A phenylalanine in a Gly-Phe-Ala-Pro loop was the landmark of this site on PxpB, a subunit of bacterial 5-oxoprolinase. The binder was a three-helix minibinder of 66 residues. All structures and outcomes here were computed from predicted interfaces, not measured.

Target sequence: MNKTYDVSPMGDSCILFRLGEGIDECTHRLVMAAVGRIEADRFAGYVECVPAFASVAVYYEPAAVWRSRTPEEFACRSVYEIVLGRLTKLLDGLLQDAERFSDSPGRIVTIPVCYGGSFGPDLEHVANHCGLSPQQIIDLHSGGLYLVHMIGFAPGFPYLGGMPRQLAVPRRETPRAVIPAGSVGIAGAQTGVYPLATPGGWQLIGRTPVELFRPDADMPSLLQAGDRVRFQPITADEFDNWKAGEEGTA

Starting binder: SAKTHYLRQILLAVADDAKHNPDFNEEALVKMLRRQMALLGIPEEEHERIVETHRETFRQLMELAQ

Folding the sequences together gives this model.
Amino acid sequence: MNKTYDVSPMGDSCILFRLGEGIDECTHRLVMAAVGRIEADRFAGYVECVPAFASVAVYYEPAAVWRSRTPEEFACRSVYEIVLGRLTKLLDGLLQDAERFSDSPGRIVTIPVCYGGSFGPDLEHVANHCGLSPQQIIDLHSGGLYLVHMIGFAPGFPYLGGMPRQLAVPRRETPRAVIPAGSVGIAGAQTGVYPLATPGGWQLIGRTPVELFRPDADMPSLLQAGDRVRFQPITADEFDNWKAGEEGTA
Amino acid sequence: SAKTHYLRQILLAVADDAKHNPDFNEEALVKMLRRQMALLGIPEEEHERIVETHRETFRQLMELAQ
Repeated sequence: MNKTYDVSPMGDSCILFRLGEGIDECTHRLVMAAVGRIEADRFAGYVECVPAFASVAVYYEPAAVWRSRTPEEFACRSVYEIVLGRLTKLLDGLLQDAERFSDSPGRIVTIPVCYGGSFGPDLEHVANHCGLSPQQIIDLHSGGLYLVHMIGFAPGFPYLGGMPRQLAVPRRETPRAVIPAGSVGIAGAQTGVYPLATPGGWQLIGRTPVELFRPDADMPSLLQAGDRVRFQPITADEFDNWKAGEEGTA
Repeated sequence: SAKTHYLRQILLAVADDAKHNPDFNEEALVKMLRRQMALLGIPEEEHERIVETHRETFRQLMELAQ
């Protein structure tokens, strides 16, 4: 008996599929494959599909599901059993389909970053720690193509994978009380962007003028799980003159 | 709605991340939700209901992760 996932109810109108245990590319592919299958064949009563690091939550409207029962489903004693049956069949063989998504990158979002100086006050420290020049740090960091595994912690905060190991540096021993919005940082083997001003201990190497969280937009988070991010170095003058909406997408 | 989807995504991200970050807990979720709802312009009279719903779901998720 092969199982690719664990399943559980969440409240009265959601079913949770847990597709893995950690944050990794294989689990990401499974999450995106599950989302793709469910979106391609929305059952009656489907509301939405919400992916996370290793899980997918499927929300449904119970009354609509109940009204749409097939004769095979008349023996089911709950809406949850109906949805479980429908989704279990739909997701059967999921591992094979995950390979379809492994070579199809999502959209690429280019994020401008002014490195160093007051924009990246820890750049010299990171360079010294890594045994590299500040320019080498910039070149390595901006040369990467980073996968957005998910958005979490703060509104619009991307969890990025793919930072070169050469850039790894411990968190600051004493966190800053206020990190400016748009600050780009490194902590351990992770890089990311602070979407809002907040306390934090990441080493700050630069800052973007781009708003990662736009509460008035139809999609408040600029980035989504599955996006790829590339950082583009810009000058302080370009930072100060940046026009909203000019971040590159491709 | 996009706002509802985003709040649900935050709930799941917090629950998944709690496994990898022991400082991420129910109190952190509540603080994040309140900040997020204010930023999204969700009416203040809805905030406690939304928080309580997500708090209950988070507790359920943490029990399942045991």

Binder helix 1 ran past the target's Glu48, Val50 and Phe53. Helix 2 lay against that loop's Phe153 and Pro155, and helix 3 reached target Met10. Each mutant was built on the current lead and compared with it.

Incorporating M32W was predicted to reduce affinity. Met32, in binder helix 2, had rested against target Phe153. The tryptophan could not be placed reliably, so its contacts offered no explanation, and the starting design remained the current lead.

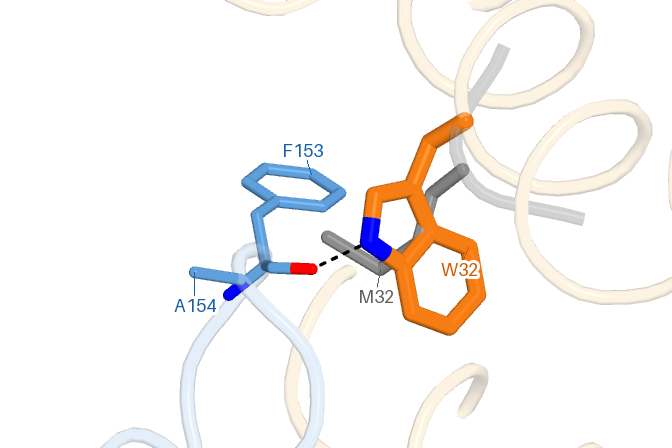
M32W, with the old side chain in gray, the new one in orange and target Phe153 and Ala154 in blue. The close-ups each come from a single predicted structure, whose polar contacts are dashed; a bond that most other predictions lack is treated as absent in the text.

With Y6I, the binder was predicted to grip the target better, and the change was kept. Tyr6 in helix 1 had touched target Ile151, Phe213 and Ser221, whereas isoleucine found no consistent partner. Binder Leu39 gained contact with target Pro155, so removing the large ring may have helped neighbouring residues settle.

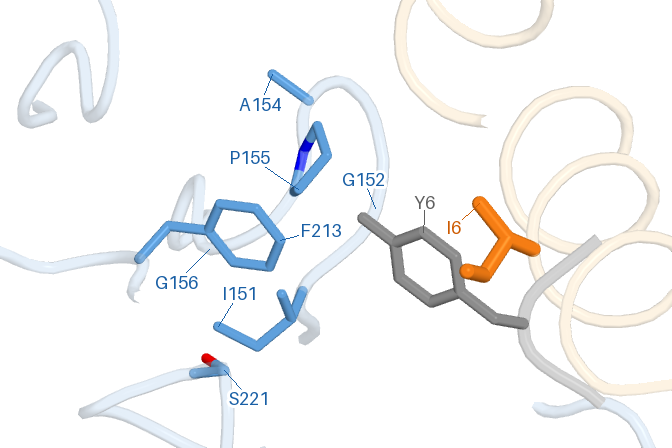
Y6I among target Ile151, Pro155, Phe213 and Ser221.

D17E, in binder helix 1, weakened predicted binding and was set aside. The aspartate had leaned on target Ile23, while glutamate only grazed Ile23 and Phe53. The charge was the same, so the extra length apparently found no useful partner in this background.

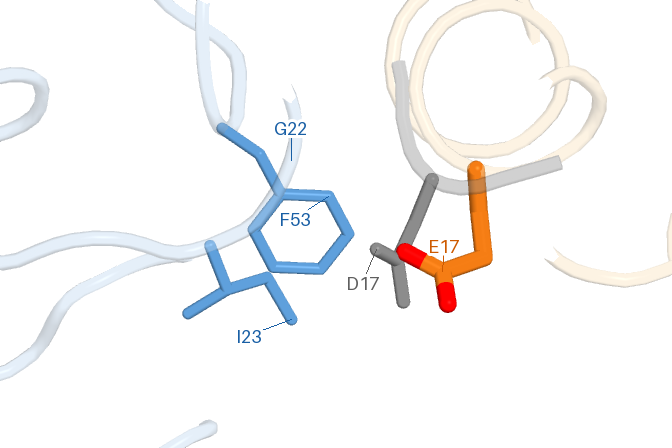
D17E near target Gly22, Ile23 and Phe53.

The Q36I change boosted computed affinity and was carried forward. In helix 2, glutamine had touched target Ala154 and Pro155, while isoleucine lay against Pro155 and Phe213, a plausible home for a nonpolar side chain. Binder Ile6 and Ile10 also reached Pro155, although binder Ala13 and Leu39 gave up some packing.

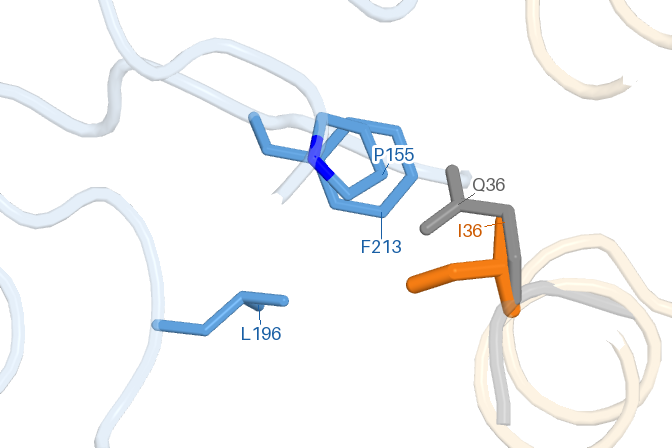
Q36I beside target Pro155, Leu196 and Phe213, with the old binder laid onto the new pose.

It seemed from the models that the I36M mutant bound less strongly than the current lead, so isoleucine stayed. Methionine kept target Pro155 but lost Phe213, and binder Ile6 and Ile10 came away from Pro155. A new hydrogen bond from binder Arg35 to target Thr198 evidently did not compensate. Hydrophobicity alone appeared insufficient at position 36.

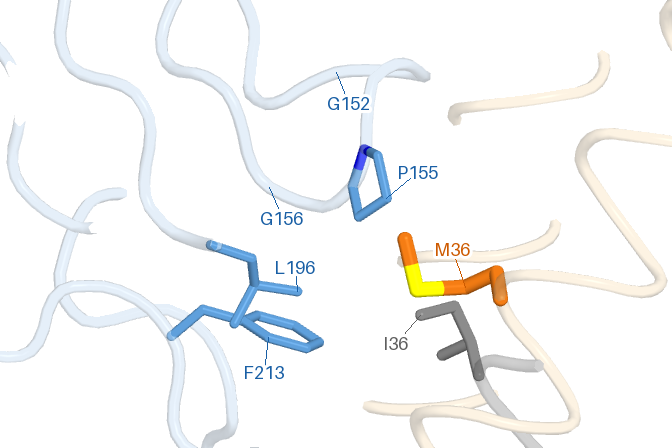
I36M beside target Pro155, Leu196 and Phe213.

What D16E and T57D together produced was tighter predicted binding, and both were kept. Binder Glu16 retained the packing on target Phe53 and the hydrogen bond to Ser55, but lost the bond to the Phe53 backbone. Asp57 in helix 3 touched target Met10, as threonine had. Binder Asp17 and Gln60 gained hydrogen bonds to target Tyr159 and the Pro9 backbone respectively, and binder Leu64 met target Ser8. Neither change could be credited alone.

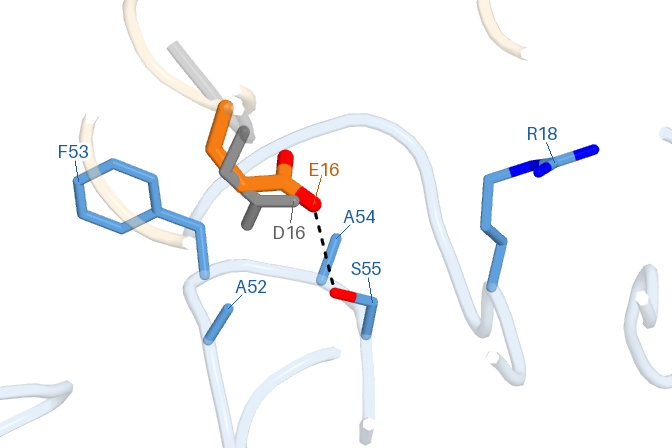
D16E near target Phe53, Ala54 and Ser55.

Incorporating A13K lowered the expected affinity. Ala13 in helix 1 had nestled against target Gly152 and Phe153. Lysine touched target Ala52, Phe53 and Phe153 and hydrogen-bonded to the Ile151 backbone, but binder Ile10 lost Phe153. Fitting a long, charged side chain here probably cost more than it returned, and alanine stayed.

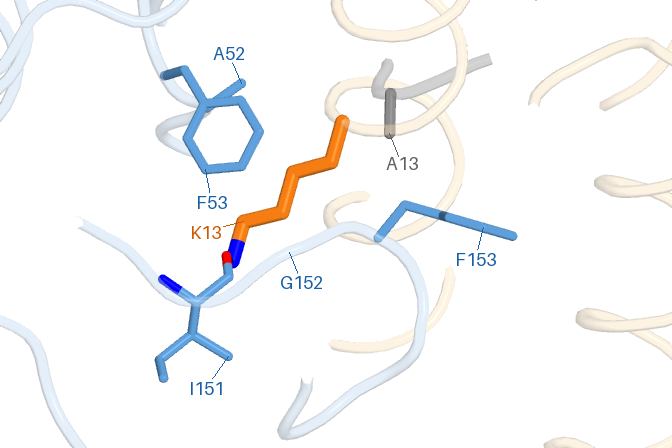
A13K among target Ala52, Phe53, Ile151 and Phe153.

With I6Q, the modelled binder gripped the target far worse, and the change was dropped. Binder Ile6 by now sat against target Pro155 and Pro220, whereas glutamine only brushed Pro155, Phe213 and Ser221. Binder Ile10 also lost Pro155. A polar amide was presumably a poor match for the nonpolar proline rings.

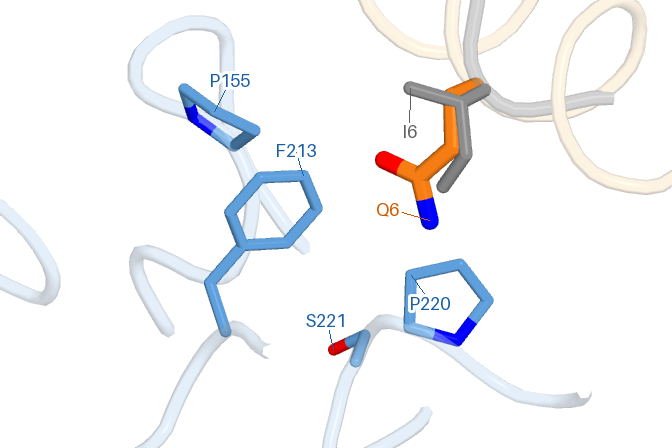
I6Q near target Pro155, Phe213, Pro220 and Ser221.

A13E, in binder helix 1, greatly weakened predicted binding and was discarded. Glutamate kept alanine's partners and added target Phe53, Met150 and a hydrogen bond to the Phe153 backbone. However, binder Ile10, Val14 and Met32 each lost packing on the Phe153 loop. The likely costs were crowding and a carboxylate partly buried in nonpolar surroundings.

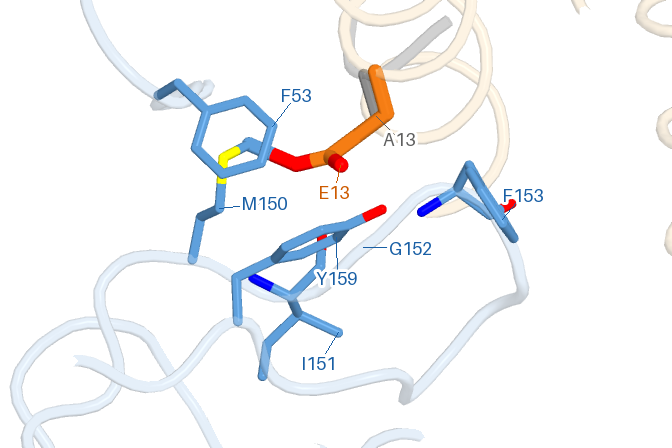
A13E among target Phe53, Met150, Gly152 and Phe153.

The I36T change raised predicted affinity and joined the current lead. Threonine held target Pro155 and let go of Phe213, while binder Glu16 gained hydrogen bonds to the backbone of target Phe53 and Ala54. Contact with Phe213 was therefore dispensable here. Threonine and isoleucine both branch at the beta carbon, unlike glutamine and methionine, which suggested that a compact shape mattered most.

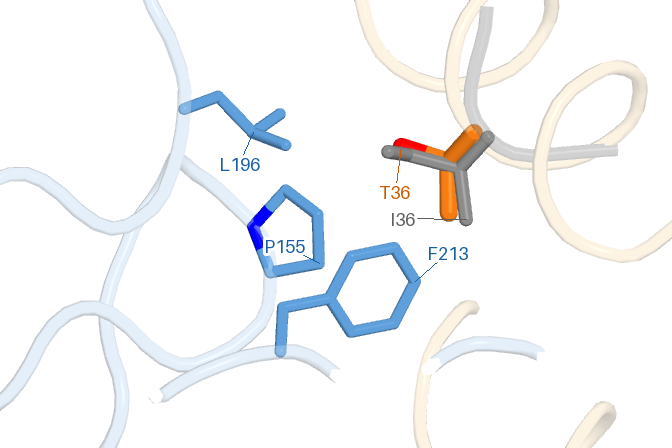
I36T beside target Pro155, Leu196 and Phe213.

The A13L mutant seemed, by prediction, to bind less strongly than the current lead and was not kept. Alanine had touched target Met150 and Gly152, and leucine added Ala52, Phe53 and Phe153. Yet binder Met32 lost target Ala154 and Pro155. With positive, negative and nonpolar replacements all faring worse, size looked like the shared problem.

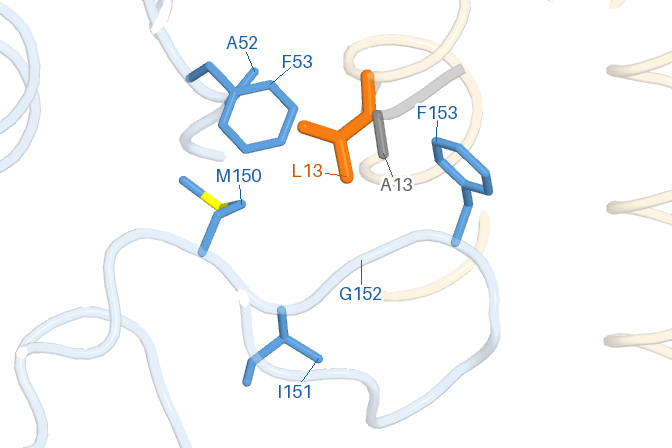
A13L among target Ala52, Phe53, Met150 and Phe153.

What R8G produced was weaker computed binding, so arginine stayed. Binder Arg8 had formed a salt bridge with target Glu48 and lain against Val50 and Tyr59. Glycine lost the bridge and scarcely reached the other two residues. Its flexibility may also have loosened helix 1.

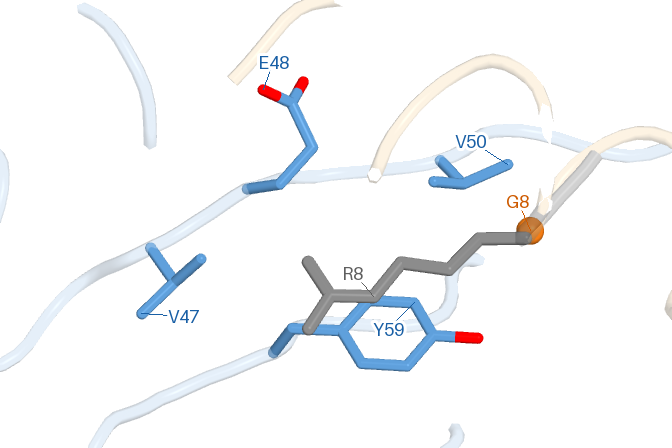
R8G facing target Glu48, Val50 and Tyr59.

Incorporating T4K left predicted affinity about the same, and the current lead stood. Near the start of helix 1, both threonine and lysine merely skimmed target Glu48. Putting an opposite charge nearby was not enough to create a salt bridge.

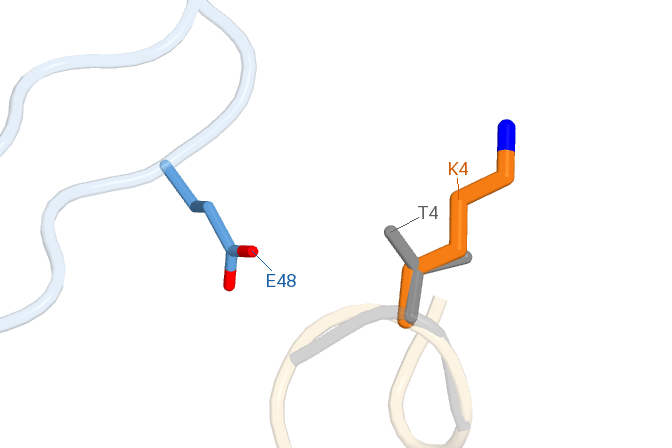
T4K near target Glu48.

With D17E, tried again on the current lead, the binder was predicted to grip better, and the change was kept. Binder Asp17 no longer had a stable contact, whereas glutamate both hydrogen-bonded to target Tyr159 and packed against it. Neighbouring Glu16 lost its hydrogen bonds to target Phe53, Ala54 and Ser55 but gained packing on Met150. The intervening changes had perhaps positioned helix 1 so that the extra reach became useful.

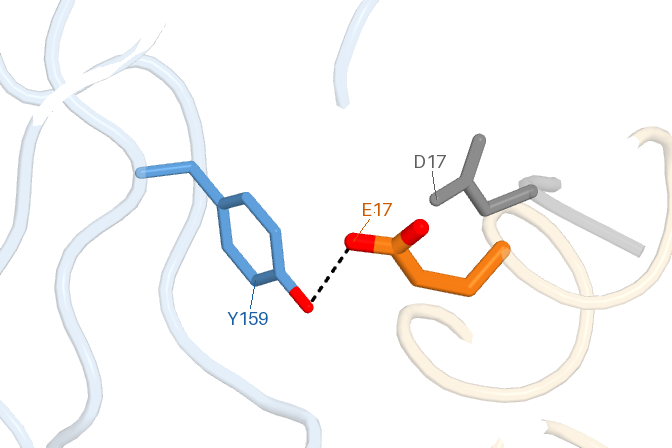
D17E beside target Tyr159.

E16R and R35P, made together in the binder, weakened modelled binding, and neither was retained. Arg16 kept target Phe53 but lost Met150. Arg35 had packed against target Leu196 and hydrogen-bonded to the Ala197 backbone, and proline did neither. Proline could also have distorted helix 2, but its effect could not be separated from the charge reversal at position 16.

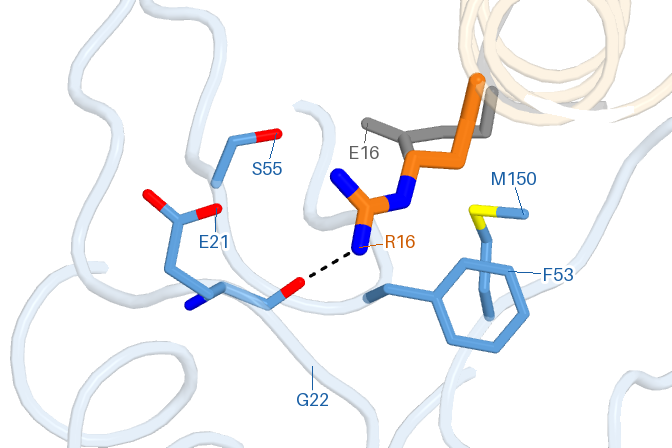
E16R near target Glu21, Phe53, Ser55 and Met150.

The H5W change compromised predicted affinity, so histidine stayed. Both residues packed against target Glu48 and Val50, but tryptophan traded the Glu48 hydrogen bond for one to the Cys49 backbone. Binder Ile6 and Ile10 lost their contacts with the Phe153 loop, suggesting that the larger ring nudged helix 1 aside.

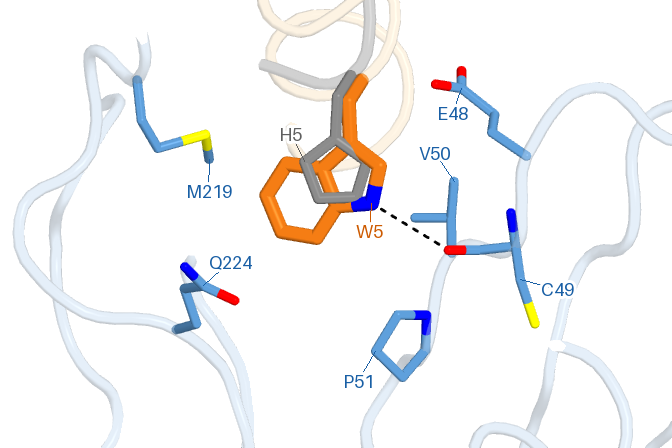
H5W near target Glu48, Cys49 and Val50.

The best design overall carried Y6I, D16E, D17E, Q36T and T57D. It was predicted to bind far better than the start, with a confidently modelled interface.

Final binder: SAKTHILRQILLAVAEEAKHNPDFNEEALVKMLRRTMALLGIPEEEHERIVETHREDFRQLMELAQ

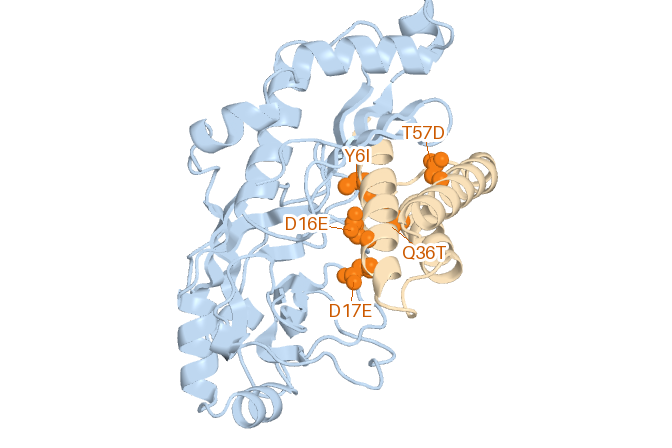
The final complex, with the target in pale blue, the binder in pale orange and side chains that differ from the start as orange spheres.

The predictions favored a binder that fitted closely around the target's Phe153 loop, using Ile6, Ile10, Ala13, Val14, Phe24, Met32 and Thr36. Binder position 6 did best with a medium aliphatic side chain, 13 with a very small one, and 36 with a short, beta-branched one. Polar anchors came from binder His5 and Arg8 at target Glu48, and from binder Glu17 at target Tyr159, though that glutamate helped only in the later background. Binder Glu16, Arg35 and Asp57 also belonged to the favored interface, but were only ever changed in pairs.

The predictions argued against bulk at binder position 13, glutamine at 6, long flexible side chains at 36, tryptophan at 5 or 32, and glycine at 8. Extra contacts at one position were a poor guide when they came at the expense of packing around the Phe153 loop.